Target, a GNAT family N-acetyltransferase from Streptomyces: MTTLRALTPADASGIRRIYSGAAVTYLMRPEMTASEAEAYVARVIEWSRAAPVAQYVLGVDVAGDLVGVVKLGRRPAGHGRVSYVLREDVWGRGYATAAVERLAAYAFTAAALESLGAKHHPDNPASGRVLTKAGFTCLGADGGFVHYWLDRDGRRESSGQHREGPGVSPGRTRCPRGRSSR

Starting binder: MKIEDMTIDQFEDYVFEEFKKFRKEYEKKYGEKSLYEIHQQFFKEVAKKLLKEKGIEIDELEFPR

Folding the sequences together gives this model.
């Protein structure tokens, strides 16, 4: 069972393992050192104490194993920006989709957001499949990242229709899938 | 627009545009390389400076996977 939890200082070694190997390929960053992972966890804990919380980073836990993180950053107008990282050895097990689904539920309830955005590196279509399975709609690419959108009402009304977000990506020219996932 | 004035989202897009330029030149000089290698060199040669100009730490970015 995939769950989301707060990070503690004891998680630094797990965070380092997440930000290592192929997982950092699309993040455009080097692998974390031990000290960088410790600092990252300390910053995440500090962010969690803000009033209100502007940046959320939650651990993705599978049977006591910290396999990844999900991130939620507040934007104006009740919007949130979603991203995630999984440790390379757990890819392809549906954990990313489950984690993003749980984060979206948290965003629309506890964080009181109205809409979510996400994007992925154009060379990483697997991320697009995760976002689509989690209920995001592809908005397309404008020579850069591939953009996705999820309205609170659209997720709540998934049995019928979803509502397009406001035109936050007016220059989109292509969606890799060619149709909305919900 | 100056780097310091960008939103985080604008900065992410700016860094990615710089990466595309870097990748093109890198592959022209060294041939096809793994995305991992190219990203590591890009960070060392370009992105680290851009982060300093923006005044943020790498962990404040939400670079998509």
């Amino acid at each position: 069972m995939t769950t989301l939890r707060a990070l503690t200082p004891a998680d630094a070694s797990g965070i380092r393992r997440i930000y290592s190997g192929a997982a950092v390929t699309y993040l455009m960053r080097p692998e974390m050192t031990a000290s960088e992972a410790e600092a990252y966890v300390a910053r995440v804990i500090e962010w969690s104490r803000a009033a209100p919380v502007a940046q959320y980073v939650l651990g993705v836990d599978v049977a006591g194993d910290l396999v990844g993180v999900v991130k939620l950053g507040r934007r104006p107008a009740g919007h949130g920006r979603v991203s995630y990282v999984l440790r390379e050895d757990v890819w392809g097990r549906g954990y990313a989709t489950a984690a993003v689904e749980r984060l979206a539920a948290y965003a629309f309830t506890a964080a009181a957001l109205e809409s979510l955005g996400a994007k992925h590196h154009p060379d990483n279509p697997a991320s697009g499949r995760v976002l689509t399975k989690a209920g995001f709609t592809c908005l397309g690419a404008d020579g850069g990242f591939v953009h996705y959108w999820l309205d609170r009402d659209g997720r709540r009304e998934s049995s019928g229709q979803h509502r397009e977000g406001p035109g936050v990506s007016p220059g989109r020219t292509r969606c890799p899938r060619g149709r909305s996932s919900r | 627009m100056k780097i310091e004035d960008m939103t985080i989202d604008q900065f992410e897009d700016y860094v990615f545009e710089e990466f595309k330029k870097f990748r093109k030149e890198y592959e022209k000089k060294y041939g096809e390389k793994s995305l991992y290698e190219i990203h590591q060199q890009f960070f060392k040669e370009v992105a680290k400076k851009l982060l300093k100009e923006k005044g943020i730490e790498i962990d404040e970015l939400e670079f998509p996977r």

Every structure and binding effect below is predicted by computer, and none is measured.

## Mutant 1: F16V

Swapping in F16V is predicted to leave a far weaker binder. In the binder's first helix, Phe16 nestles among the target's Met28, His121, Pro122, Gly144 and Phe145. With valine, the complex cannot be modelled reliably. A short, branched side chain probably cannot replace the ring's broad contact.

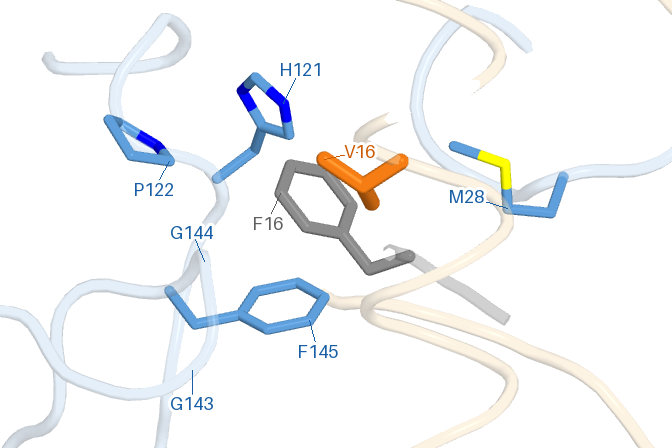
F16V near target Met28, His121, Pro122 and Phe145, with the old side chain gray, the new one orange and target residues blue. Dashes in these pictures mark polar contacts in a single prediction; a bond that most other predictions lack is treated as absent in the text.

## Mutant 2: R23V+Y36F+Q40N

R23V+Y36F+Q40N may render the binder much less potent than the best design so far, according to the prediction. Valine at 23 gives up a salt bridge to target Asp123. In the second helix, Phe36 still rests against target Val24, but the shorter Asn40 loses glutamine's hydrogen bond to the backbone of target Arg29. The lost polar contacts may contribute, though their effects cannot be separated here.

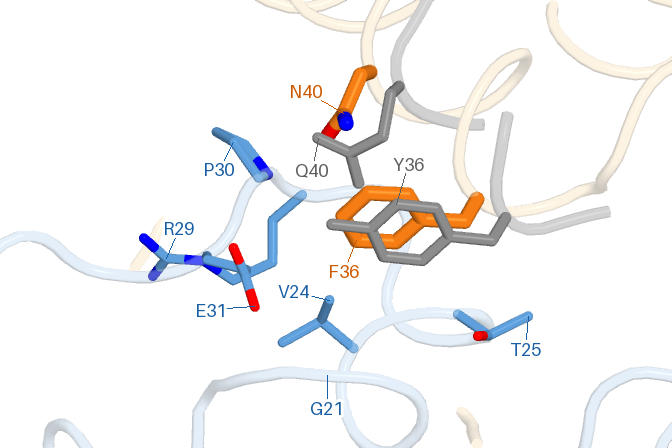
Y36F and Q40N beside target Val24, Arg29 and Pro30.

## Mutant 3: D13N+R23Y+F42A

Versus the best design so far, D13N+R23Y+F42A is predicted to bind far worse. The binder's Asp13 and Arg23 pair with target Lys119 and Asp123, and both replacements are neutral. Phe42 has no consistent target contact but might support the binder's fold. The mutant's placement is too uncertain to reveal which change matters.

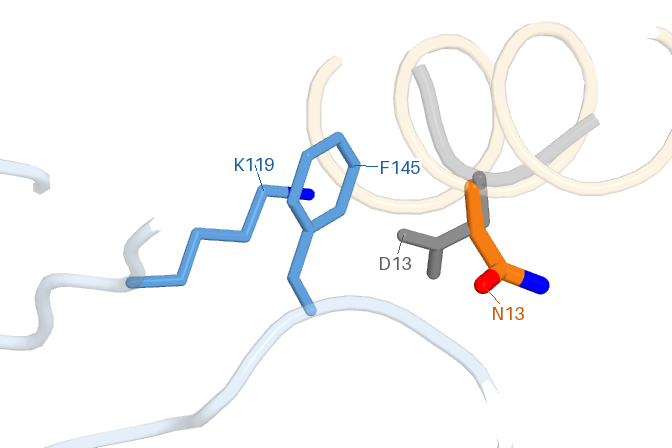
D13N, overlaid on the earlier design's pose, near target Lys119 and Phe145.

## Mutant 4: E57S+R65Q

Swapping in E57S+R65Q gives a stronger predicted binder, and both changes are carried forward. They lie in the binder's C-terminal loop. Ser57 only grazes target Arg43, which glutamate lay against. Gln65 keeps arginine's backbone hydrogen bonds to target His121 and Asn124, and contacts Tyr84 and Val85 instead of Tyr84 and Trp91. A smaller, neutral side chain may suit this site, but neither change is tested alone.

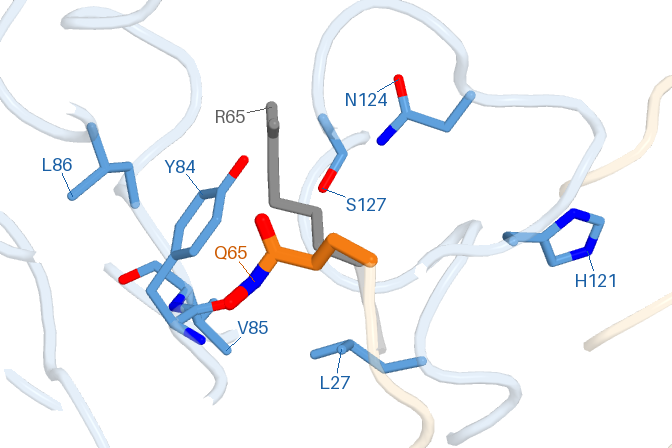
R65Q among target Tyr84, Val85, His121 and Asn124.

## Mutant 5: V15I

V15I is expected to make the binder more potent than the best design so far, and it is kept. Val15, in the first helix, has no lasting target contact, whereas isoleucine just reaches target Met28. Binder Glu62 gains a salt bridge to target Arg81 and binder Gln65 a hydrogen bond to the backbone of target Ala23, while binder His39 loses its bond to target Thr25. With so little direct contact, the extra carbon may work by subtly reseating the binder.

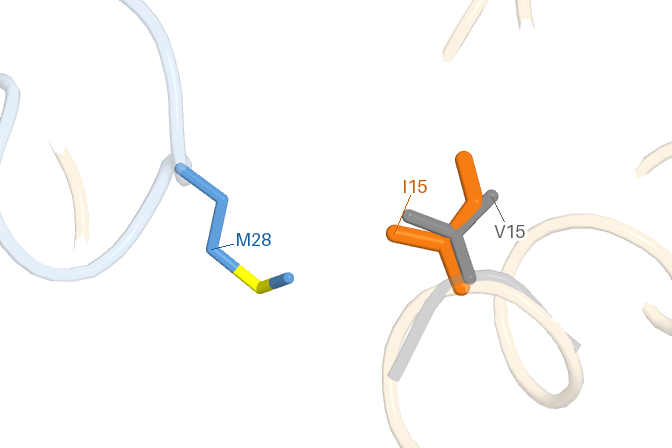
V15I next to target Met28.

## Mutant 6: E12S+F16L

Against the best design so far, E12S+F16L has far worse predicted binding. Serine removes the charge that links binder Glu12 to target Arg81 and Lys119. Leucine stays hydrophobic but lacks the flat ring that Phe16 sets against target His121, Pro122 and Phe145. No dependable binding arrangement emerges, and either loss could be responsible.

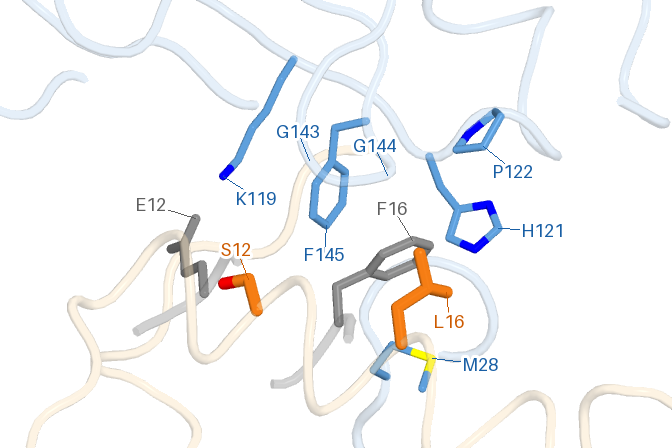
E12S and F16L near target Lys119, Met28, His121 and Phe145.

## Mutant 7: F43Y+Q65F

Swapping in F43Y+Q65F leaves a weaker binder in the prediction. Tyr43, in the second helix, keeps the contact with target Pro30 and adds Arg29. By this stage binder Gln65 hydrogen-bonds to the backbones of target Ala23 and Leu86 and, through its own backbone, to Asn124. Phe65 makes none of these bonds and lies against target Tyr26 and Leu27. Losing that polar anchoring is a plausible cause.

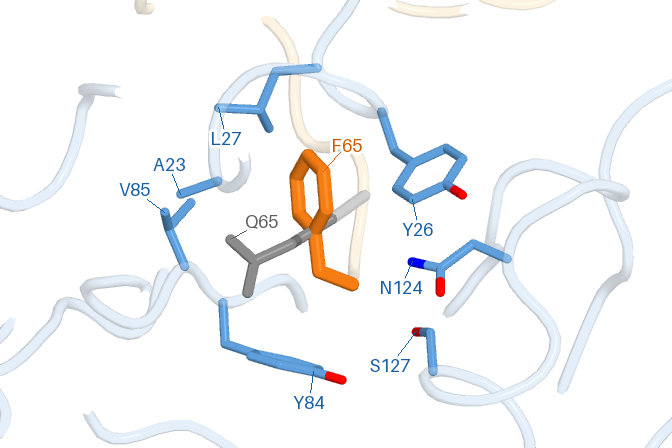
Q65F among target Ala23, Tyr26, Leu27, Tyr84 and Asn124.

## Mutant 8: F16K+D59H+E60P

F16K+D59H+E60P is computed to render the binder far less potent than the best design so far, with no trustworthy model of the complex. Lysine brings a charge to the largely nonpolar site of binder Phe16. Histidine removes the negative charge that pairs binder Asp59 with target Arg29 and Arg43. Binder Glu60 only brushes target Trp47 and Gln55, but proline restricts the loop's backbone. Any of these could hurt.

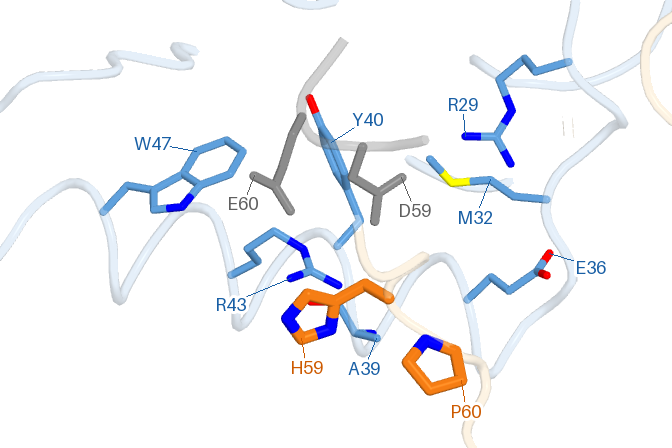
D59H and E60P, overlaid on the earlier design's pose, near target Arg29, Tyr40, Arg43 and Trp47.

## Mutant 9: D9Q+E17N

Versus the best design so far, D9Q+E17N is expected to bind worse. In the first helix, Asp9 forms salt bridges with target Arg75 and Arg81, while Gln9 manages only a hydrogen bond to Arg81. Position 17 skims target Gly143 either way. Binder Glu12 and Asp13 also lose salt bridges, to target Arg81 and Lys119 respectively, suggesting that these acids work together against a positive patch.

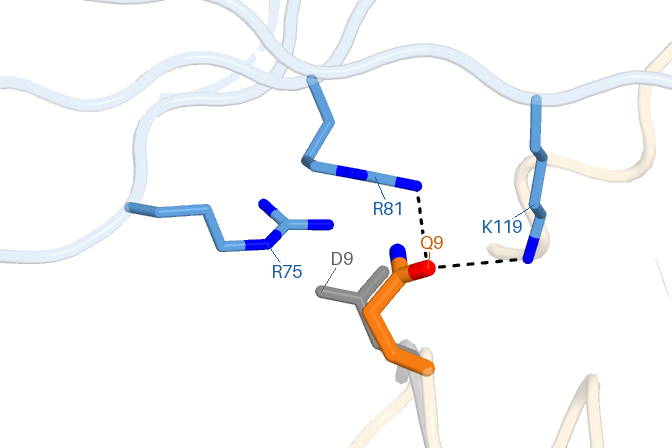
D9Q facing target Arg75, Arg81 and Lys119.

## Mutant 10: F42M+Q65F

Swapping in F42M+Q65F weakens predicted binding. Binder Phe42 now leans on target Met28, which methionine hardly reaches, and binder Phe16 loses touch with Met28 too. This time Phe65 sits by target Ser83 and Tyr84, with its backbone bonded to Asn124 and Ser127, but the bonds to Ala23 and Leu86 are again missing. Both the looser packing and the absent amide may contribute.

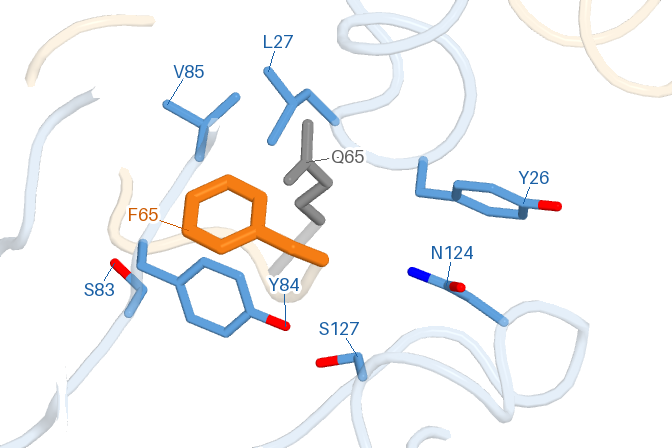
Q65F near target Ser83, Tyr84, Asn124 and Ser127.

## Mutant 11: H39S+E62Y+P64S

H39S+E62Y+P64S is predicted to make the binder more potent, and this mutant becomes the best design so far. In the second helix, Ser39 trades histidine's contacts with target Thr25, Met28 and His121 for a hydrogen bond to the Thr25 backbone.

In the loop, Tyr62 gives up salt bridges to target Arg75 and Arg81 but lies across Lys71, Leu72, Gly73 and Arg81, and its backbone gains a bond to Ser83. Ser64 leaves proline's contacts with target Lys119, His120 and Phe145 to touch Ser83 and hydrogen-bond to the Tyr84 backbone. The loop seems to fit the target's strands more closely, although no single change can take the credit.

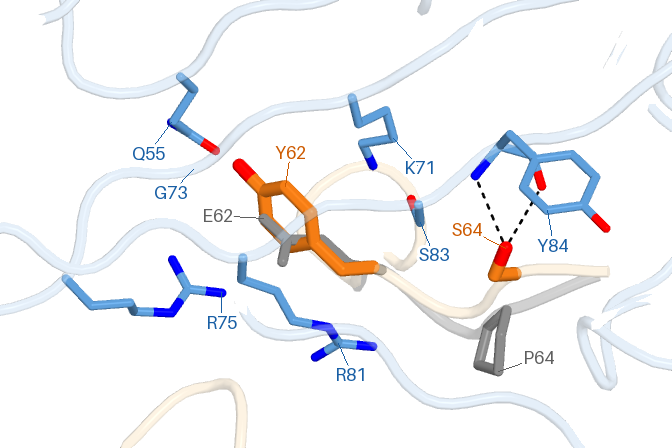
E62Y and P64S along target Lys71, Gly73, Arg81, Ser83 and Tyr84.

## Mutant 12: Y36K+Y62F+Q65I

Compared with the best design so far, Y36K+Y62F+Q65I binds far worse in the prediction. Binder Tyr36 contacts target Thr25 and hydrogen-bonds to Glu31, while lysine scarcely meets either. Phe62 keeps tyrosine's packing but loses the backbone bond to target Ser83. Ile65 finds nonpolar neighbours, including target Leu27 and Trp91, but drops the bonds to Leu86, Asn124 and Ser127. Hydrophobic contact again appears a poor substitute for hydrogen bonds at the binder's tip, though the other changes may share the cost.

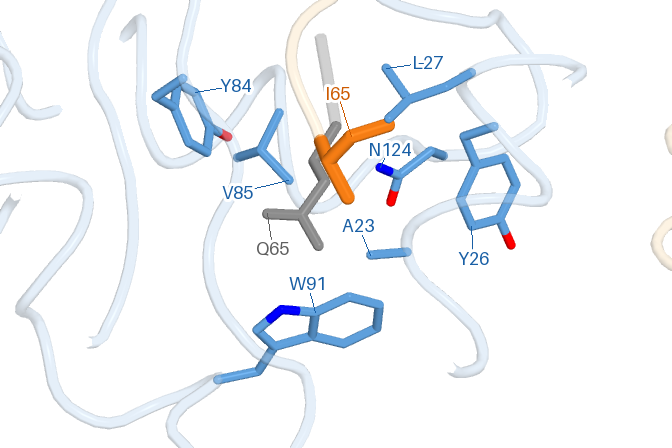
Q65I among target Ala23, Leu27, Tyr84, Trp91 and Asn124.

## Mutant 13: L35M+F43K+E60R

Swapping in L35M+F43K+E60R is expected to leave a much weaker binder. Met35 keeps leucine's contacts with target Thr25 and Tyr26 but loses His121. Lys43 still touches target Arg29 and Pro30 and adds hydrogen bonds to the Val24 and Arg29 backbones, while Arg60 stays by target Trp47 and bonds to Gln55. Binder Gln40 loses its bond to target Arg29. These contacts do not readily explain so large a drop; added positive charge near the target's arginines is one possibility.

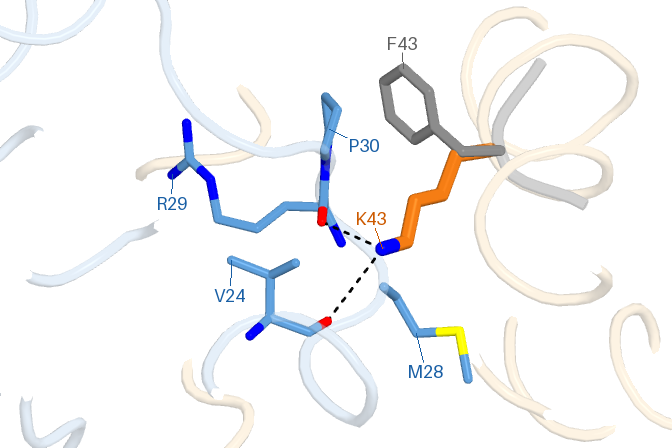
F43K beside target Val24, Met28, Arg29 and Pro30.

## Mutant 14: F16S+E60D+S64V

F16S+E60D+S64V may render the binder less potent than the best design so far, as modelled. Ser16 hydrogen-bonds to the backbone of target Gly144 and touches Phe145, but abandons Met28, His121 and Pro122. Asp60 exchanges contact with target Trp47 for a salt bridge to Arg43. Val64 touches target Ser83, Tyr84, Lys119 and His120 but cannot make serine's bond to the Tyr84 backbone. The drop is milder than with other replacements of Phe16, perhaps because the new contacts partly compensate.

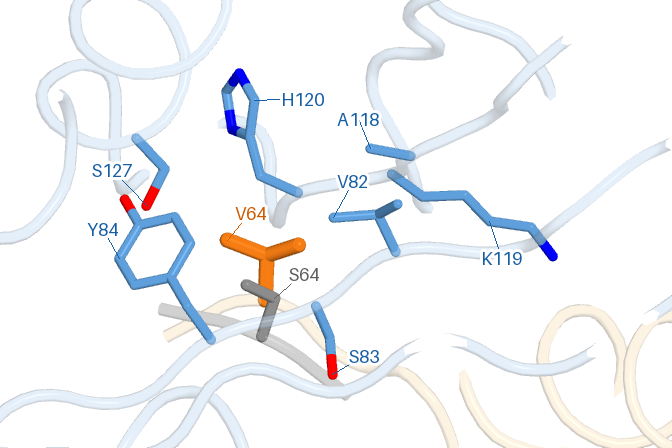
S64V among target Ser83, Tyr84, Lys119 and His120.

## Mutant 15: R23K

Versus the best design so far, R23K is predicted to bind about equally well, so arginine stays. Lysine retains the positive charge but does not hold the salt bridge to target Asp123. That particular bridge therefore seems to add little, and its loss alone is unlikely to explain mutants 2 and 3.

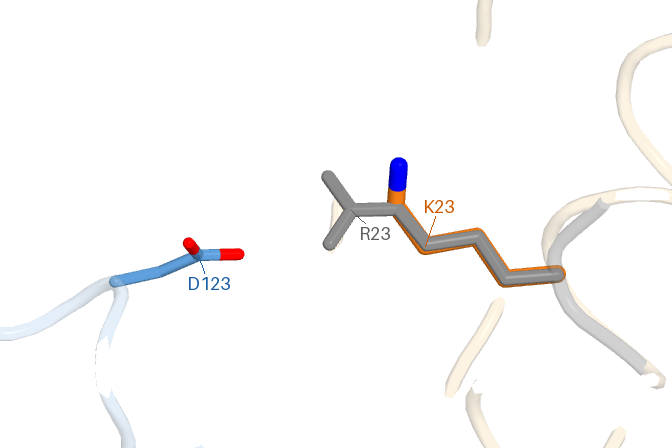
R23K near target Asp123.

## Mutant 16: Y36T

Swapping in Y36T leaves a roughly equal binder in the prediction, and the change is not kept. Threonine replaces tyrosine's packing against target Thr25 and hydrogen bond to Glu31 with a hydrogen bond to Thr25. The ring appears dispensable here. Both residues offer a hydroxyl, unlike the phenylalanine and lysine tried earlier, but those came with other changes.

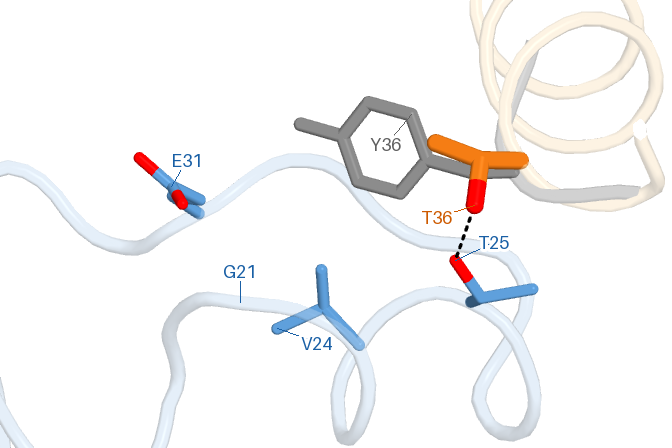
Y36T beside target Val24, Thr25 and Glu31.

## What this target wants

The best design overall is mutant 11, carrying V15I+H39S+E57S+E62Y+P64S+R65Q. Its complex is modelled with confidence, and it is predicted to bind far better than the starting design.

Final binder: MKIEDMTIDQFEDYIFEEFKKFRKEYEKKYGEKSLYEISQQFFKEVAKKLLKEKGISIDELYFSQ

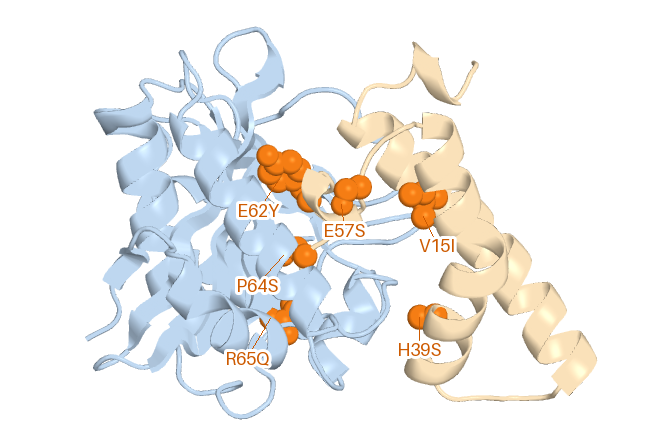
The final complex, with the target pale blue, the binder pale orange and side chains that differ from the start as orange spheres.

In the binder's first helix, the predictions favor Phe16 against target Met28, His121, Pro122 and Phe145, with isoleucine beside it at 15. They also favor acids at binder positions 9, 12 and 13, facing target Arg75, Arg81 and Lys119. In the second helix, Leu35 and Phe43 supply nonpolar contact along the target's Thr25 to Pro30 stretch, while Ser39 and Gln40 bond to its backbone. Position 36 tolerates threonine, and position 23 in the first helix tolerates lysine.

In the binder's loop, the favored combination is Asp59 by target Arg29 and Arg43, Tyr62 across the target's strands, and polar Ser64 and Gln65 bonding to the backbone at target Tyr84 and Leu86. The predictions argue against replacing Phe16, neutralizing the first helix's target-facing acids, putting a hydrophobic residue at 65, or adding positive charge at 43 and 60. Of these warnings, only the one about Phe16 is backed by a change tested alone.